Q: The target is a START-like domain-containing protein from Bacteroidota: MGRTKLQLEFLFKASPNILYTFLTTPACIVRWFCDKAEVDEHQITYSWSGNEEVALILADHEEEVLRLKWADSDYDSEYLEFKISESPVTGETILELTDFCDENELNDTRQYWNQQIKNLQKECGG

The starting antibody Fv, numbered sequentially along each chain, is: VH: QVQLVQSGAEVKKPGASVKVSCKASGYTFLDAYLHWVRQAPGQGLEWMGRINVGLNRKKYAPRLQDRVTMTRDTSTSTVYMELSSLRSEDTAVYYCARDYSSWSLDYWGQGTTVTVSS VL: DVVMTQSPLSLPVTLGQPASISCKSSQSLLKSNGINYLHWFQQRPGQSPRRLIYKGSDRASGVPDRFSGSGSGTDFTLKISRVEAEDVGVYYCMQGLHFPYTFGQGTRLEIK

Predicted complex (target, then binder):
Amino acid sequence: MGRTKLQLEFLFKASPNILYTFLTTPACIVRWFCDKAEVDEHQITYSWSGNEEVALILADHEEEVLRLKWADSDYDSEYLEFKISESPVTGETILELTDFCDENELNDTRQYWNQQIKNLQKECGG
Amino acid sequence: QVQLVQSGAEVKKPGASVKVSCKASGYTFLDAYLHWVRQAPGQGLEWMGRINVGLNRKKYAPRLQDRVTMTRDTSTSTVYMELSSLRSEDTAVYYCARDYSSWSLDYWGQGTTVTVSS
Amino acid sequence: DVVMTQSPLSLPVTLGQPASISCKSSQSLLKSNGINYLHWFQQRPGQSPRRLIYKGSDRASGVPDRFSGSGSGTDFTLKISRVEAEDVGVYYCMQGLHFPYTFGQGTRLEIK
């Protein structure tokens, strides 16, 4: 089964600063994504029910990009990326999400992120 | 009510594969981990692996890593465990168990008996 | 792999008397967050396992208060204050901190 890149784009009313804060601040992350979060300069540790998923920080440019790699990933070239920009036309905040999955799981992965980002939009003001 | 309903018993020959299903209901499927645990006749419990259903991230016991695959189908709220290259020592009851906000395996399926014999 | 050692392996008990089961882990199960990743399960004859205690001492919903868990780090105890007929079965401890997750060998509780 081949691996494929998934790239999604979302619009936010929240500023890049607020959106970035919800991606990187533990108290904000837990409002939309996980039960508990710990962040340091090298990694984010997410927890669900005491089970941890460790994401290594590959790139962190404030209000612009957060690129992560799951520490136990079998695929060294893959990543999870949140890229933040502003529309030059409308001024709205744009979130571009990049993930990877098996080709036969593409629809499920899209559905998962659509729901998670919908939760994020609700928590950060749109 | 939380329920985990597993597929029926299987009889297999050595070298074959088996795929056991676990259909979840009564909770938000994507918010939990599902674990697989097996029990050989007259023996204790052996943890096989887990899947973070939402992220689709899997961890397998090292002894089984080369032979076990866990997948999920969000449209049917079902997790699958496939064990390949079956051996007689894989004869066991296979359980799925939920790990949801309670930090442990809070609900268990009814078990699926897999018998490997020549 | 973390070795979970239960004692005793066979526990005959008179109805109405207390029972105590020890579980020892080869590595600490206490994480820096203050949580012990040690859980207890009951398996009645012919049934799936059922959660009794999680995080060392928290009683699962629907579990009678005669069941209690204690301990921290590497040494844990499950106690039944007064054994009833429905308590017959095998009891397992499990650690959920270090991969791969592991169970104790089981303690068979019987009414004598």

A: All structures and binding effects here are computed predictions rather than laboratory measurements.

Q: Heavy L55 in CDR-H2 rests against target F33, W48, W70 and Y112, and heavy W103 in CDR-H3 against target S49 and G50. Is heavy L55A/W103G better, worse or the same for binding?

A: About the same, as predicted, so the parent sequence stays. Heavy A55 keeps only target Y112, while the heavy G103 backbone hydrogen-bonds to target N51. The binder shifts and gains hydrogen bonds to target S49 and E53, which may offset the lost packing.

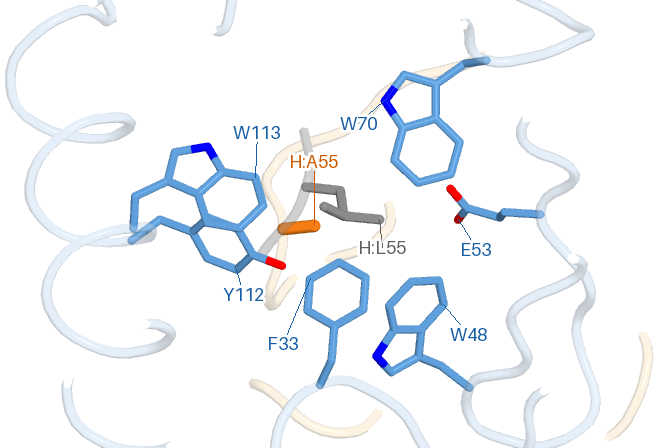
Heavy L55A near target F33, W48, W70 and Y112, with the old side chain gray, the new one orange and target residues blue. In every panel, a dashed line is a polar contact in that particular model; only those that persist from model to model count as bonds in the text.

Q: Heavy Y33 in CDR-H1 touches target W48 and N51 and hydrogen-bonds to E53. Does heavy Y33R damage the interface?

A: No, it is predicted to benefit binding, and this mutant becomes the parent sequence. In a shifted pose, the arginine forms a salt bridge with target E53 and hydrogen-bonds to N51 and the E52 backbone. A positive charge plausibly suits this acidic strand, though the repositioning may also contribute.

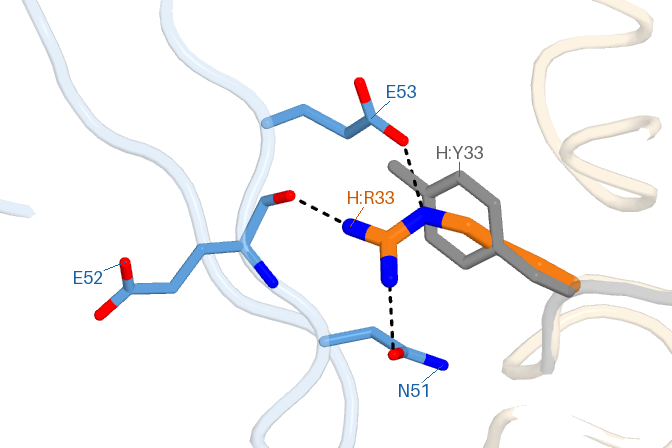
Heavy Y33R beside target N51, E52 and E53, with the old binder overlaid on the new pose.

Q: Heavy K59 in CDR-H2 now pairs with target D74 and hydrogen-bonds to the D72 backbone, while heavy Y100 in CDR-H3 touches target S49. Does heavy K59W/Y100H bind more tightly than the parent sequence?

A: No, predicted binding is far weaker, and the mutant cannot be placed reliably. Losing a positive charge beside two aspartates may hurt, but the effects of the two swaps cannot be separated here.

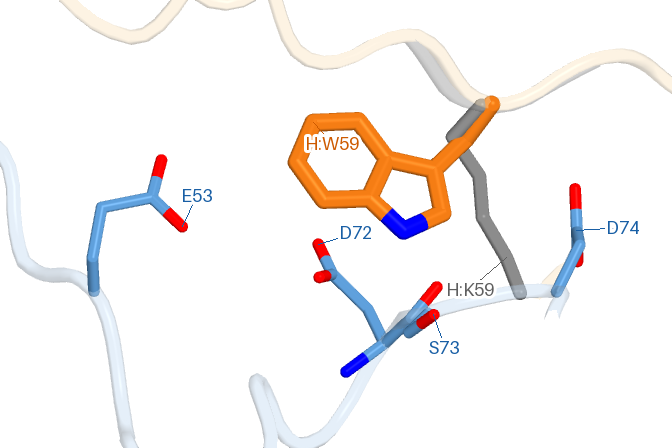
Heavy K59W overlaid on the earlier pose, near target E53, D72, S73 and D74.

Q: How does heavy K59T alone compare, replacing that same partner of target D72 and D74?

A: Far worse in the predictions. Threonine only grazes the two aspartates, suggesting that this position needs lysine's reach and charge.

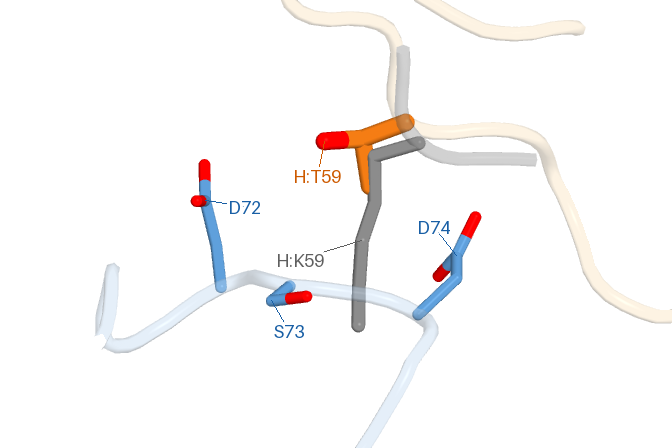
Heavy K59T beside target D72, S73 and D74.

Q: Heavy L55 now nestles among target W48, E53, W70 and Y112. Does heavy L55I harm the interface?

A: Yes, binding is expected to suffer greatly. No dependable pose emerges to show why. Isoleucine is similarly hydrophobic but branches closer to the backbone, which may fit this aromatic patch poorly.

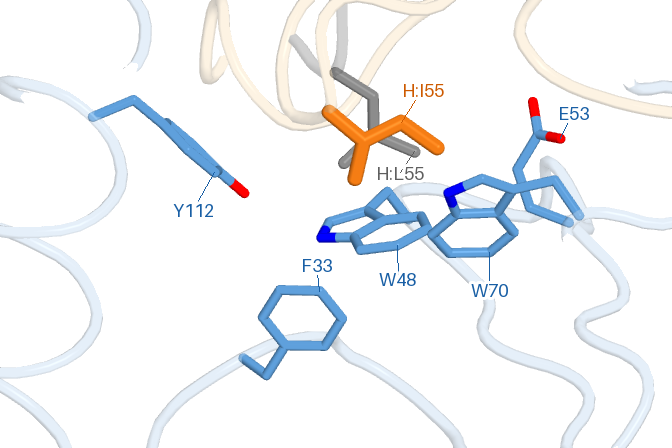
Heavy L55I among target F33, W48, E53, W70 and Y112.

Q: Heavy R57 in CDR-H2 forms salt bridges with target E53 and D72 and lies against W70. Does heavy R57F tighten binding?

A: No, modelled binding is weaker. Phenylalanine settles against target D72 and S73, but an uncharged ring is probably a poor exchange for the salt bridges.

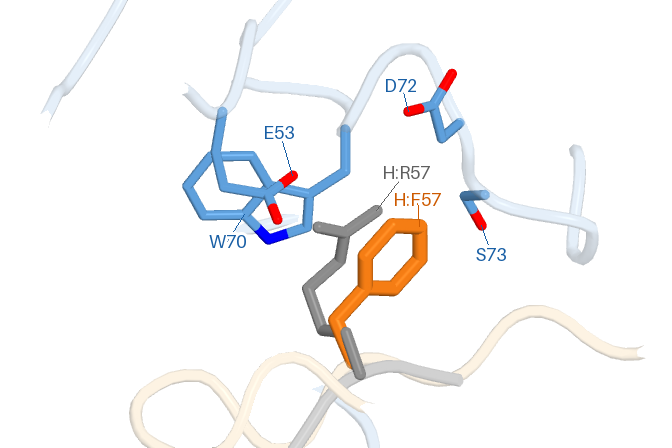
Heavy R57F near target E53, W70, D72 and S73.

Q: Heavy N56 in CDR-H2 hydrogen-bonds to target E105. Is heavy N56H better, worse or the same?

A: Far worse, by prediction. Histidine instead meets target D108 and T109, hydrogen-bonding to the latter. The larger ring may sit awkwardly between the binder's loop and that helix, despite its new contacts.

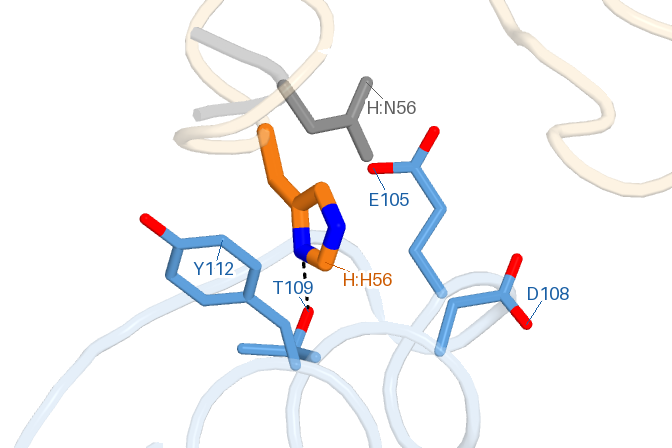
Heavy N56H near target E105, D108, T109 and Y112.

Q: Heavy G54 in CDR-H2 brushes target Y112, and the backbone of heavy D99 in CDR-H3 hydrogen-bonds to target N51. Does heavy G54A/D99S damage the interface?

A: Yes, computed binding suffers badly, and the pose is uncertain. An added methyl might crowd CDR-H2, or losing the aspartate might unsettle CDR-H3, but neither swap can be singled out.

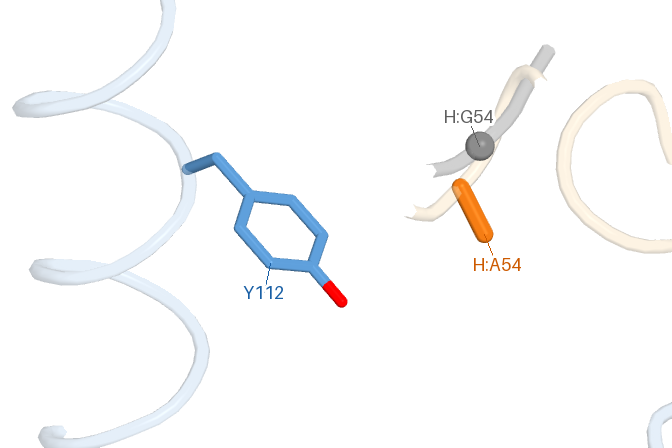
Heavy G54A beside target Y112.

Q: Back at the leucine touching target W48, E53, W70 and Y112, does heavy L55A alone bind more tightly?

A: No, predicted binding is far weaker, with no trustworthy pose. Alanine is probably too small to cover the patch. It is tolerated earlier alongside heavy Y33 and G103 and a shifted pose, so its cost seems to depend on context.

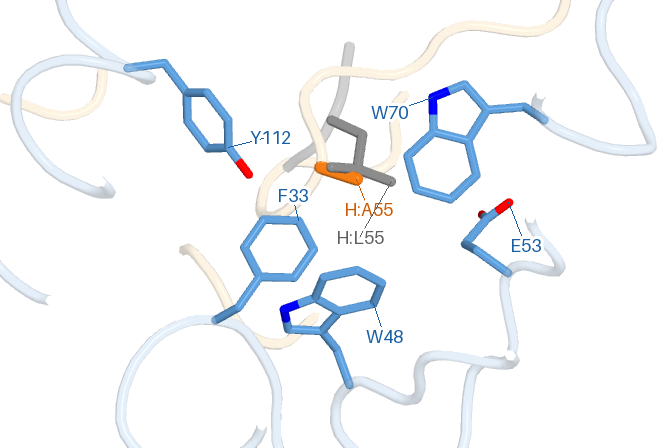
Heavy L55A among target F33, W48, E53, W70 and Y112.

Q: In CDR-H3, heavy S101 touches target G50 and makes a backbone hydrogen bond to N51, while heavy W103 now has no stable target contact. How does heavy S101E/W103G compare?

A: It is predicted to be better, and both swaps enter the parent sequence. Heavy E101 still touches target G50, and heavy G103 skims target N51. New hydrogen bonds join heavy D99 to target N51 and the backbones of heavy Y100 and target G50, while heavy D31 loses bonds. The pair may let CDR-H3 settle more snugly.

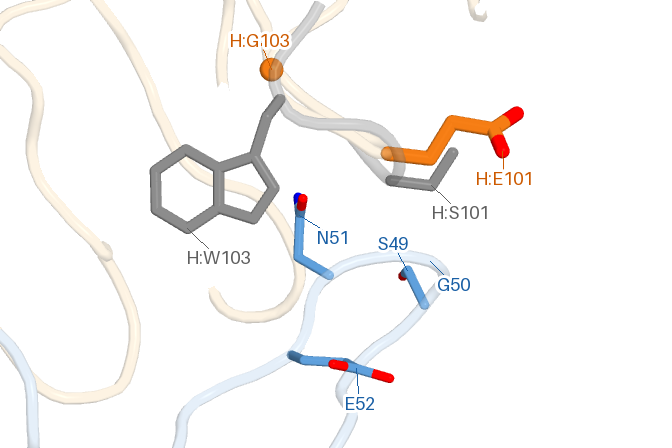
Heavy S101E/W103G near target S49, G50, N51 and E52.

Q: Heavy R33 contacts target N51, the E52 backbone and the charge of E53. Does reverting it with heavy R33Y hurt?

A: No, binding is expected to hold about level, and the parent sequence keeps arginine. Tyrosine touches target N51 and hydrogen-bonds to E53 as the pose shifts. With this CDR-H3, rearranged contacts apparently make up for the lost salt bridge.

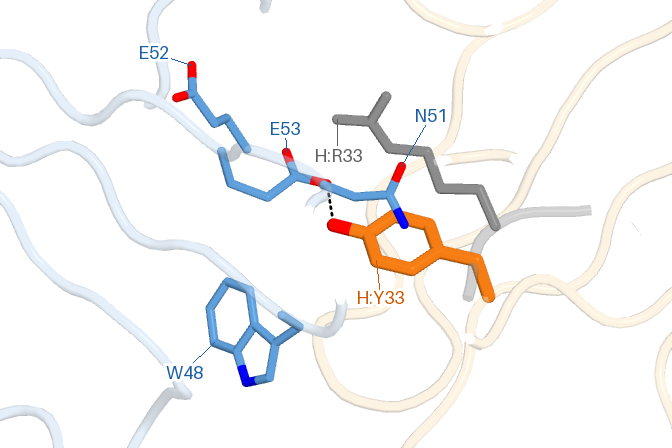
Heavy R33Y beside target W48, N51, E52 and E53.

Q: Heavy N52 in CDR-H2 hydrogen-bonds to target E53. Does heavy N52D bind more tightly?

A: No, computed binding is weaker. Aspartate has nearly the same shape but puts a negative charge beside target E53, probably trading a hydrogen bond for repulsion.

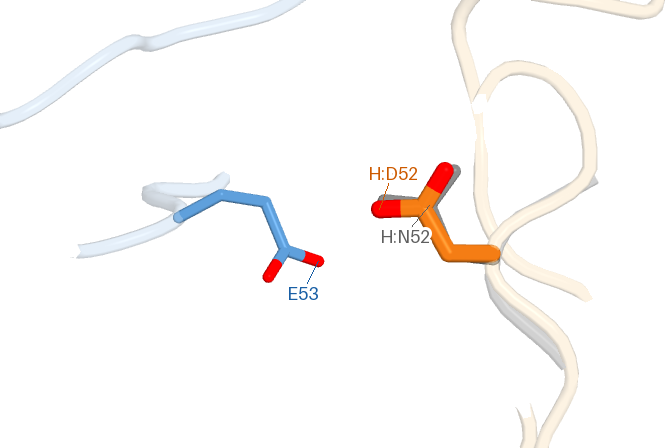
Heavy N52D beside target E53.

Q: Heavy N56 still hydrogen-bonds to target E105. Is heavy N56G better, worse or the same?

A: Better in the predictions, so it joins the parent sequence. Glycine makes no lasting contact itself, but heavy L55 now reaches target W113. In the framework, heavy T71 and the heavy R72 backbone engage target E105, though heavy R72 loses its salt bridge with target D108. Given the histidine result, less bulk here probably helps neighbouring residues approach the target.

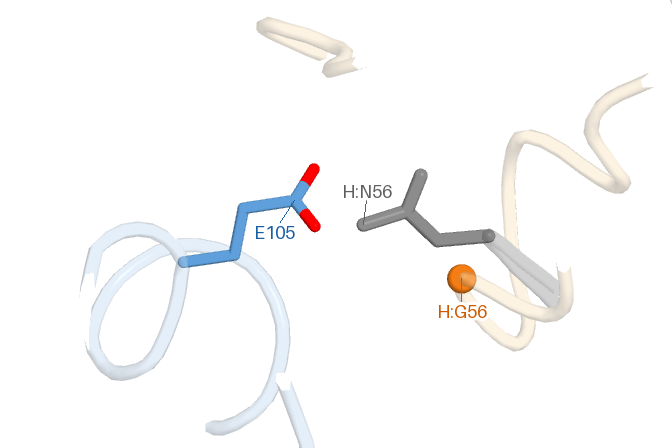
Heavy N56G beside target E105.

Q: Heavy E101 lies against target G50. Does heavy E101S damage the interface?

A: No, modelled binding holds about steady, and the parent sequence keeps glutamate. Serine touches target G50 too. This suggests that heavy W103G supplies the earlier paired gain, although heavy N56G has since changed the background.

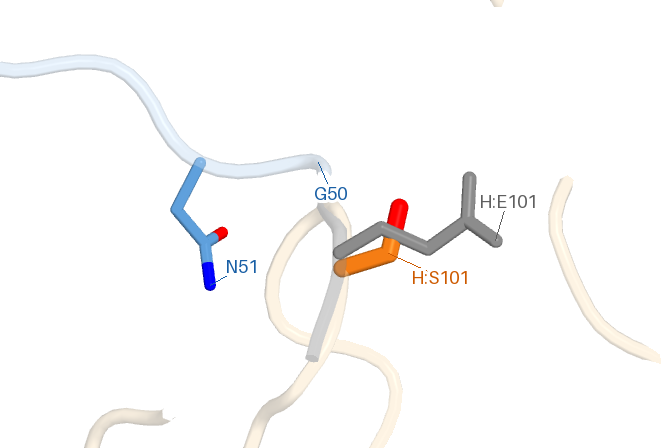
Heavy E101S near target G50 and N51.

Q: Heavy K58 in CDR-H2 forms salt bridges with target D102 and E105. Does heavy K58N tighten binding?

A: No, binding is predicted to weaken. Asparagine only faintly contacts target D74 and D102, and likely lacks the length and charge to replace lysine.

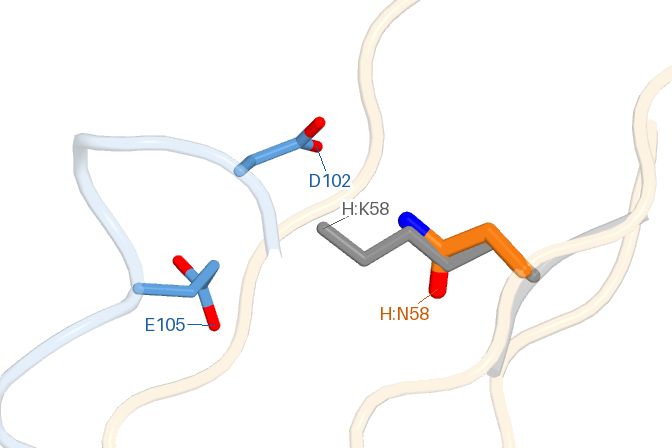
Heavy K58N near target D102 and E105.

Q: Which design comes out best overall?

A: Heavy Y33R/N56G/S101E/W103G, with the light chain unchanged. It is predicted to bind far better than the start, through a confidently modelled interface: VH: QVQLVQSGAEVKKPGASVKVSCKASGYTFLDARLHWVRQAPGQGLEWMGRINVGLGRKKYAPRLQDRVTMTRDTSTSTVYMELSSLRSEDTAVYYCARDYESGSLDYWGQGTTVTVSS VL: DVVMTQSPLSLPVTLGQPASISCKSSQSLLKSNGINYLHWFQQRPGQSPRRLIYKGSDRASGVPDRFSGSGSGTDFTLKISRVEAEDVGVYYCMQGLHFPYTFGQGTRLEIK

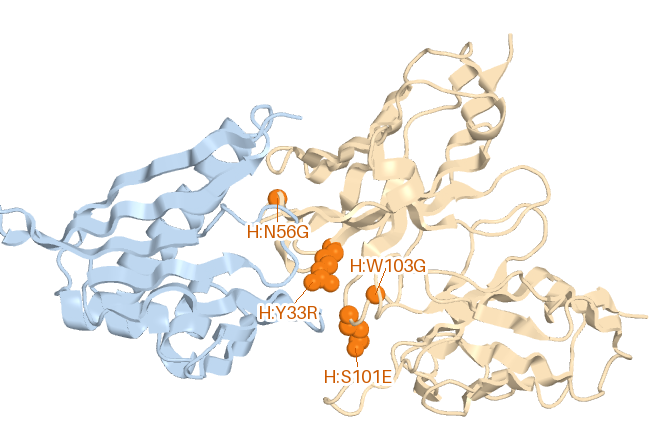
The final complex, with the target pale blue, the binder pale orange and side chains that differ from the start as orange spheres.

Q: What does this target want from a binder?

A: The predictions favor a hydrophobic anchor surrounded by positive charges, mostly on CDR-H2. Heavy L55 fits among target W48, W70, Y112 and W113. Long, basic side chains meet the nearby acids: heavy R57 with target E53 and D72, heavy K58 with target D102 and E105, and heavy K59 with target D74. Light K31 pairs with target E52, though no swap tests it.

They also favor a neutral hydrogen-bond donor at heavy 52, glycine at heavy 56 and probably glycine at heavy 103, with the CDR-H3 backbone bonding to target G50 and N51. Once heavy G103 is in place, heavy 33 accepts arginine or tyrosine, and heavy 101 glutamate or serine. They argue against shrinking or rebranching heavy 55, adding bulk at heavy 56, removing the charges at heavy 57 to 59, or placing an acid beside target E53.